The target is the sporulation initiation factor Spo0A C-terminal domain-containing protein from Fournierella sp.

Target sequence: MNEQTYEQQLDRMLAELSVSKRLFGYPMLRRAVLLVAERPALIGAVTKELYPLVAAEFGMVPHQVEGAIRRALVSAWEKGDKMVQKVYFDHTISEKRGRPTNSEFIADLAERLRSGRVF

Starting nanobody, numbered sequentially along the chain: QVQLVESGGGLVQAGGSLRLSCAASGRTSDIAILGWFRQAPGKEREFVAAIDDEDGDTYYADSVKGRFTISRDNAKNTVYLQMNSLKPEDTAVYYCAARPPGDYTDPLKFFKYWGQGTQVTVSS

Co-folded model of the target and the binder:
């Protein structure tokens, strides 16, 4: 599946999860998911490889990428549909947090792209 | 489209303060993020600060964190950069930039609209 098709599917999933395109972290999150979909091994080296790759593309540093993505997810979980969130992440989310980590979110969406399971 | 006009630049002594302003006009619905970049002679343009219009979250380069404050007047689509404790290393042309909501397939188009720039010079 080419990168353009992944992009269309990813945008649909992010919209369903209420990840706003207006947030600073939206393009960084989008890019991180696409990178992991293409190179799954990156999810095992988020801090050392994934965030530096994204940061270089956006002229940022890795901790800024991490923070921007985290804030986008916090916003999405505060504003989004709880049933949709359960459909995507019921088996992933810790009961203590109620929201996935950056790595859990990125990994799940990247795997859905690779498997073709997008709602 | 969107037009961005910077003001407030000038010459200041080290340790001093300046406040930059950037007024946005045109299709202001195309503005999701307002921010500041700077470029010193012979260097690449670098990120300084940004603020989103949805949650009001702010983002800063490490080199300015704690000294610079970005703020936004949503009613006027104006962003401000309060620059305190200025250093000679802050000398640069400062550019206002704006990003519309949307999908980015090309990271180089991260900020779509740019102002003309305003010179900030910090003397030692």

All structures and outcomes here were predicted by computation, and none was measured.

## Candidate 1: L108R

The binder's Leu108, in CDR3, had no steady contact with the target. The L108R mutant was predicted to bind more avidly than the starting nanobody and became the working design. Arg108 only grazed the target's Glu57, so attraction between opposite charges was a plausible but thinly supported explanation.

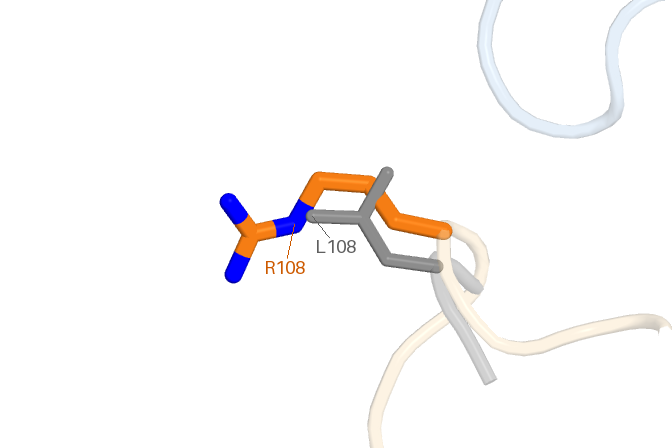
L108R, with no target residue near enough to draw; close-ups show the old side chain gray, the new one orange and target residues blue. Dashes in these pictures mark polar contacts in a single prediction; the text follows the consensus of the predictions, so the two can differ.

## Candidate 2: Y104F

Y104F removed the hydroxyl from a CDR3 tyrosine that lightly touched the target's Pro27 and Arg30. As I read the prediction, it was a non-event for binding, and it was not kept. Phe104 rested against target residues Lys21, Tyr26, Pro27 and Arg30, but this broader contact brought no evident benefit.

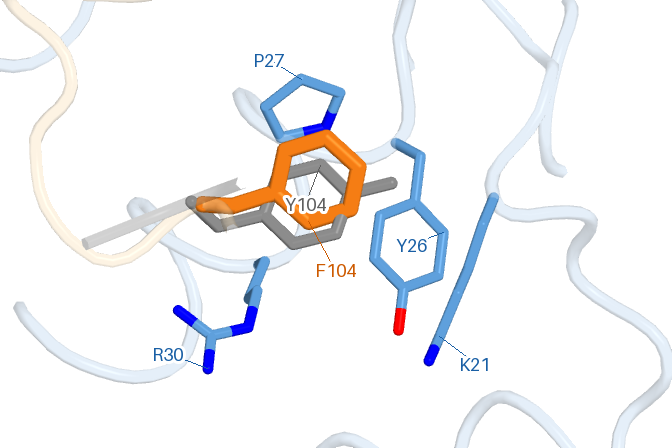
Y104F with the target's Lys21, Tyr26, Pro27 and Arg30.

## Candidate 3: F111V

Phe111, in CDR3, lay against the target's Phe24. F111V was expected to weaken binding greatly and was set aside. Val111 made no lasting target contact, probably because it was too short to reach Phe24. New CDR2 packing against the target's Ser20, Arg22 and Leu23 did not compensate.

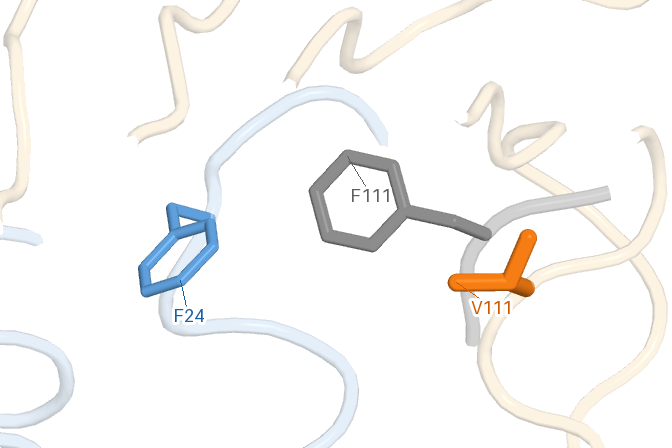
F111V with the target's Phe24.

## Candidate 4: P101V

Pro101, also in CDR3, sat against the target's Arg22. The modelled complex bearing P101V was about as tight as that of the working design, which stayed unchanged. Val101 touched the target's Lys21 as well as Arg22, suggesting that either small nonpolar residue could serve here.

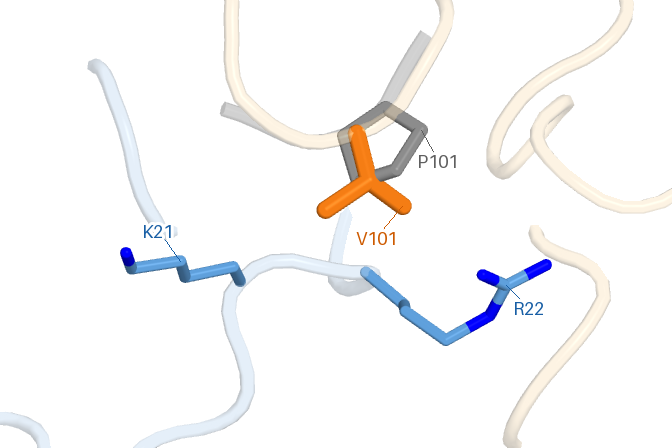
P101V with the target's Lys21 and Arg22.

## Candidate 5: Y59Q

Tyr59, in CDR2, nestled against the target's Phe24, Ala68 and Arg71. The Y59Q mutant was predicted to bind far less avidly than the working design and was dropped. Gln59 kept only Phe24, and the binder shifted, with the target's Arg22 trading binder partners Ile31, Ala32 and Asp53 for Asp52 and Glu54. A flexible polar side chain probably could not span the patch as the ring had.

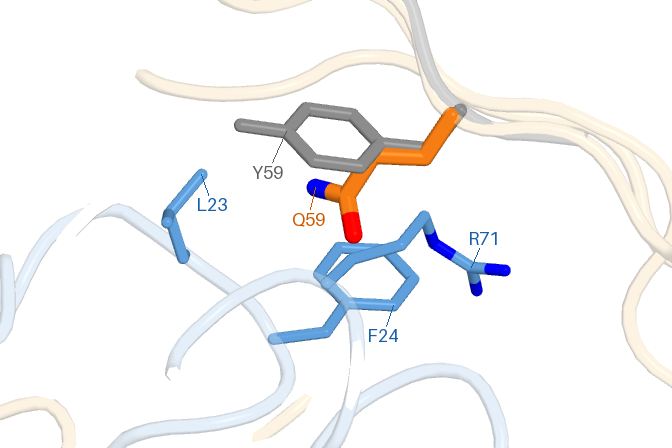
Y59Q with the target's Leu23, Phe24 and Arg71, the old binder overlaid on the new pose.

## Candidate 6: G102R and F110Y

Both changes fell in CDR3, where Gly102 brushed the target's Lys21 and Phe110 met a nonpolar patch of Phe24, Pro27, Met28 and Phe58. To my eye, the pair was a large predicted loss for binding, and neither was kept. Arg102 found no steady partner, while Tyr110 lost Met28 and hydrogen-bonded to the backbone of Phe24. A hydroxyl may have suited that patch poorly, or the loop may have needed glycine's flexibility; the effects could not be separated.

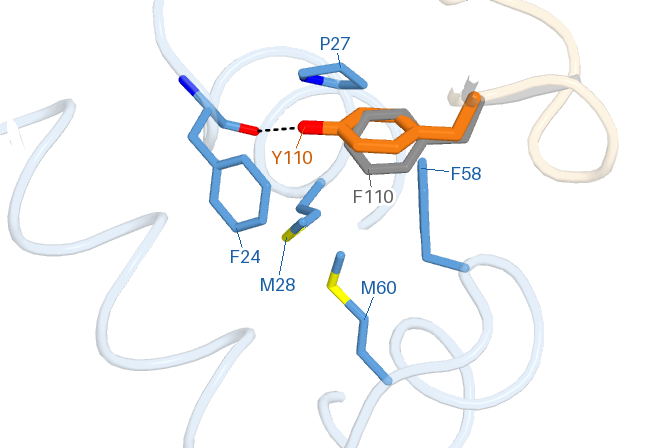
F110Y with the target's Phe24, Pro27, Met28, Phe58 and Met60.

## Candidate 7: F110L

This change put leucine in place of the same CDR3 ring, which contacted the target's Phe24, Pro27, Met28 and Phe58. F110L was expected to improve binding and joined L108R in the working design. Leu110 retained only Pro27 and Phe58, but the binder's Arg99 now leaned on Phe24 and hydrogen-bonded to its backbone. The smaller, still nonpolar side chain may have given Arg99 room to settle.

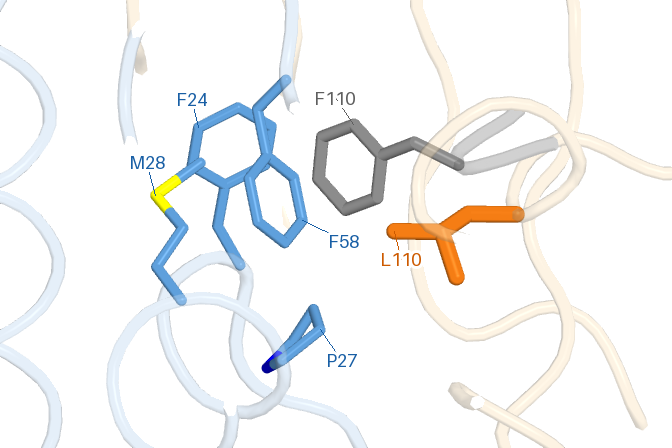
F110L with the target's Phe24, Pro27, Met28 and Phe58.

## Candidate 8: T105S

Thr105, in CDR3, made glancing contact with the target's Glu7 and Arg30. The complex bearing T105S was predicted to be about as tight as before, so threonine stayed. Ser105 still skimmed Arg30, and the missing methyl group had apparently contributed little.

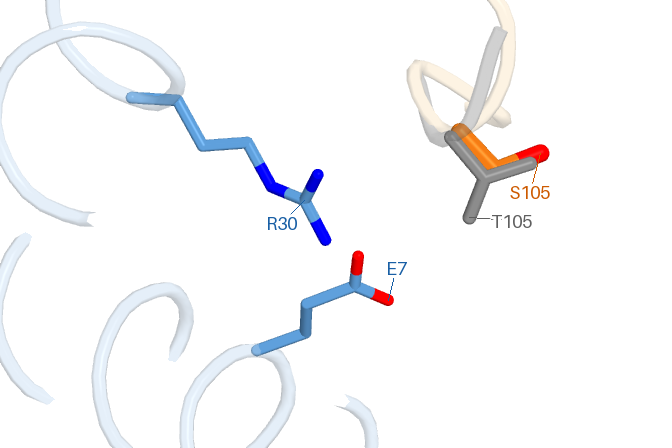
T105S with the target's Glu7 and Arg30.

## Candidate 9: I31V and Y59L

Ile31, in CDR1, hydrogen-bonded through its backbone to the target's Arg22, while Tyr59 in CDR2 contacted Phe24, Ala68 and Arg71. The double mutant was computed to bind far less avidly than the working design and was discarded. Val31 scarcely reached Arg22, and Leu59 lay against the target's Phe24, Met60 and Gln64. Arg71 lost its hydrogen bond to the binder's Thr58 backbone, though it gained a salt bridge to binder Asp57. Losing the tyrosine was a plausible cause given Y59Q, but I31V could have contributed.

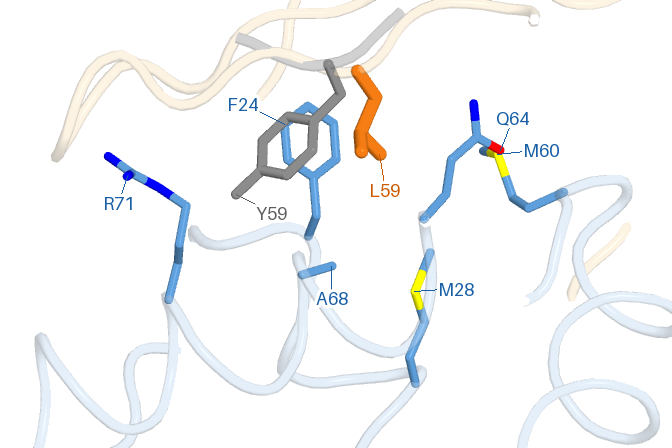
Y59L with the target's Phe24, Met28, Met60, Gln64, Ala68 and Arg71.

## Candidate 10: D57Y

Asp57, in CDR2, rested against the target's Arg71. I read D57Y as a predicted loss for binding, and it was not adopted. Tyr57 still met Arg71, but the binder's Thr58 lost its backbone hydrogen bond to that residue, and binder Asp55 let go of the target's Ser75 and Lys79. A bulky neutral ring seemed to unsettle the neighbouring polar contacts.

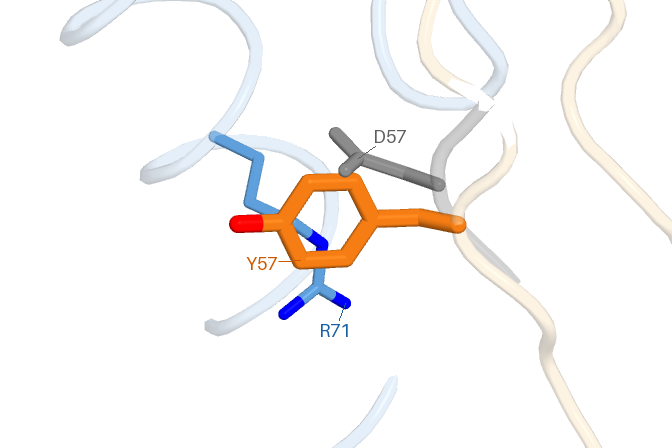
D57Y with the target's Arg71.

## Candidate 11: D55Y

Asp55, in CDR2, formed a hydrogen bond with the target's Ser75 and a salt bridge with Lys79. D55Y was expected to weaken binding, so aspartate stayed. Tyr55 hydrogen-bonded to both and packed against the target's Leu23, Arg71 and Ser75, but could not pair charges. That probably outweighed the added packing, along with a rearrangement in which Arg71 left the binder's Thr58 and Tyr59 and formed a salt bridge with Asp57.

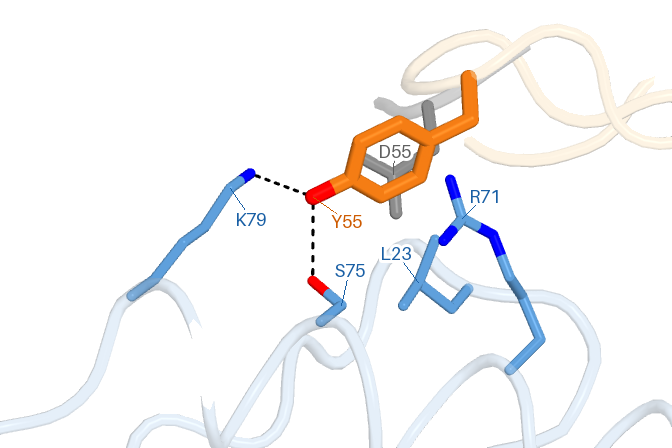
D55Y with the target's Leu23, Arg71, Ser75 and Lys79.

## Candidate 12: D53H and D57F

These changes replaced two CDR2 aspartates: Asp53, salt-bridged to the target's Arg22, and Asp57, which lay against Arg71. The modelled complex bearing both was likely much looser than with the working design, and neither was retained. His53 had no steady target contact. Phe57 stayed on Arg71, but the binder's Asp55 and Thr58 lost the same bonds as with D57Y. That echo implicated the ring at position 57, although each change's share remained unknown.

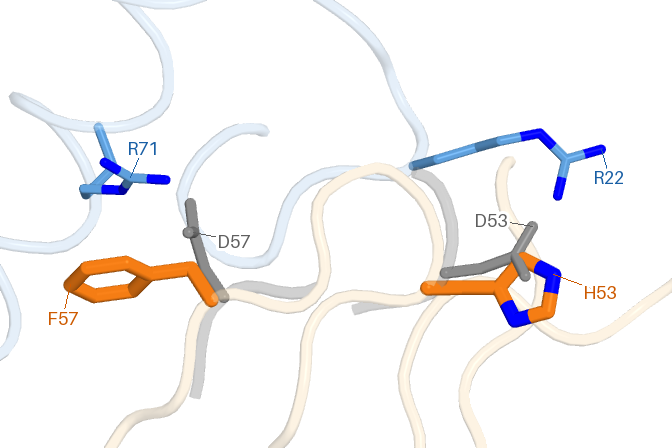
D53H and D57F with the target's Arg22 and Arg71.

## Candidate 13: Y59G and P101Q

Y59G removed the CDR2 ring that met the target's Phe24, Ala68 and Arg71, and P101Q replaced the CDR3 proline beside Lys21 and Arg22. This mutant was predicted to bind far less avidly than the working design and went no further. The binder took a different pose, with Gly59 faintly touching the target's Asp81 and Met83 and Gln101 lacking a stable partner. Loss of a tyrosine anchor would explain this, but P101Q was never tested alone.

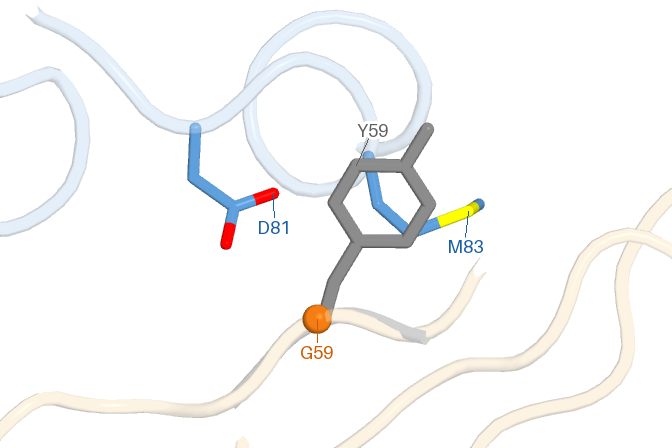
Y59G with the target's Asp81 and Met83, the old binder overlaid on the new pose.

## Candidate 14: D53S and P101V

Asp53 in CDR2 paired with the charge of the target's Arg22, and Pro101 in CDR3 sat against Lys21 and Arg22. The way I saw it, the two changes were a predicted gain for binding, and both entered the working design. Ser53 hydrogen-bonded to Arg22, and Val101 kept proline's partners. The binder's Glu54 gained packing against target Ser20 and Arg22, binder Arg99 moved from Phe24 to the Lys21 backbone, and binder Asp57 left Arg71. Serine may have allowed a closer fit around Arg22. P101V alone had been neutral, but in an earlier design, so a joint effect remained possible.

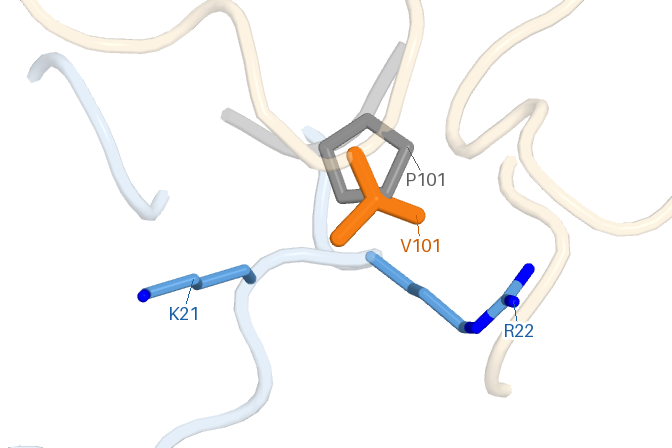
P101V with the target's Lys21 and Arg22.

## Candidate 15: R99E

Arg99, in CDR3, hydrogen-bonded to the target's backbone at Lys21 and Leu23 and lay against Pro27. R99E was expected to weaken binding severely, and arginine was retained. The variant could not be placed reliably on the target, so its contacts were unknown. Glutamate probably failed because it could not donate hydrogen bonds to backbone carbonyls.

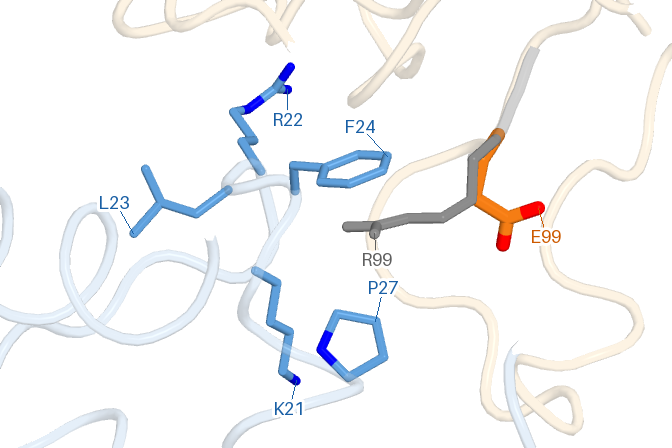
R99E overlaid on the earlier design's pose, with the target's Lys21, Arg22, Leu23, Phe24 and Pro27.

## The resulting design

The best design was candidate 14, carrying D53S, P101V, L108R and F110L. It was predicted to bind far better than the starting nanobody, with a confidently modelled interface.

Final sequence: QVQLVESGGGLVQAGGSLRLSCAASGRTSDIAILGWFRQAPGKEREFVAAIDSEDGDTYYADSVKGRFTISRDNAKNTVYLQMNSLKPEDTAVYYCAARPVGDYTDPRKLFKYWGQGTQVTVSS

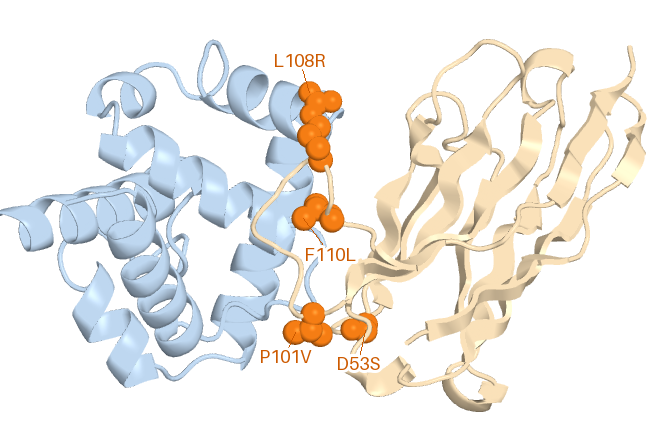
The whole final complex, with the target pale blue, the binder pale orange and side chains that differ from the start as orange spheres.

## What the predictions favored

The predictions favored nonpolar cover for the target's Phe24, supplied in the final binder by Ile33, Phe47, Ala50 and Tyr59. Tyr59 also reached the target's Ala68 and Arg71, and every candidate replacing it fared far worse. Binder position 111 strongly preferred phenylalanine to valine, although it was not among the final contacts, whereas position 110 did best with leucine against the target's Pro27 and Phe58.

Around that core, they favored the binder's Arg99 as a hydrogen-bond donor to the target's backbone, acidic Asp55 facing Ser75 and Lys79, and basic Arg108 near Glu57. Small polar Ser53 together with nonpolar Val101 suited the target's loop at Lys21 and Arg22. Conservative changes at binder positions 104 and 105 made little difference.

The changes to avoid were removing the ring at binder position 59 or 111, reversing the charge at 99, putting aromatic rings at 55 or 57, and combining G102R with F110Y. Added contacts alone were a poor guide to predicted binding, since a change's effect on its neighbours often seemed to matter as much.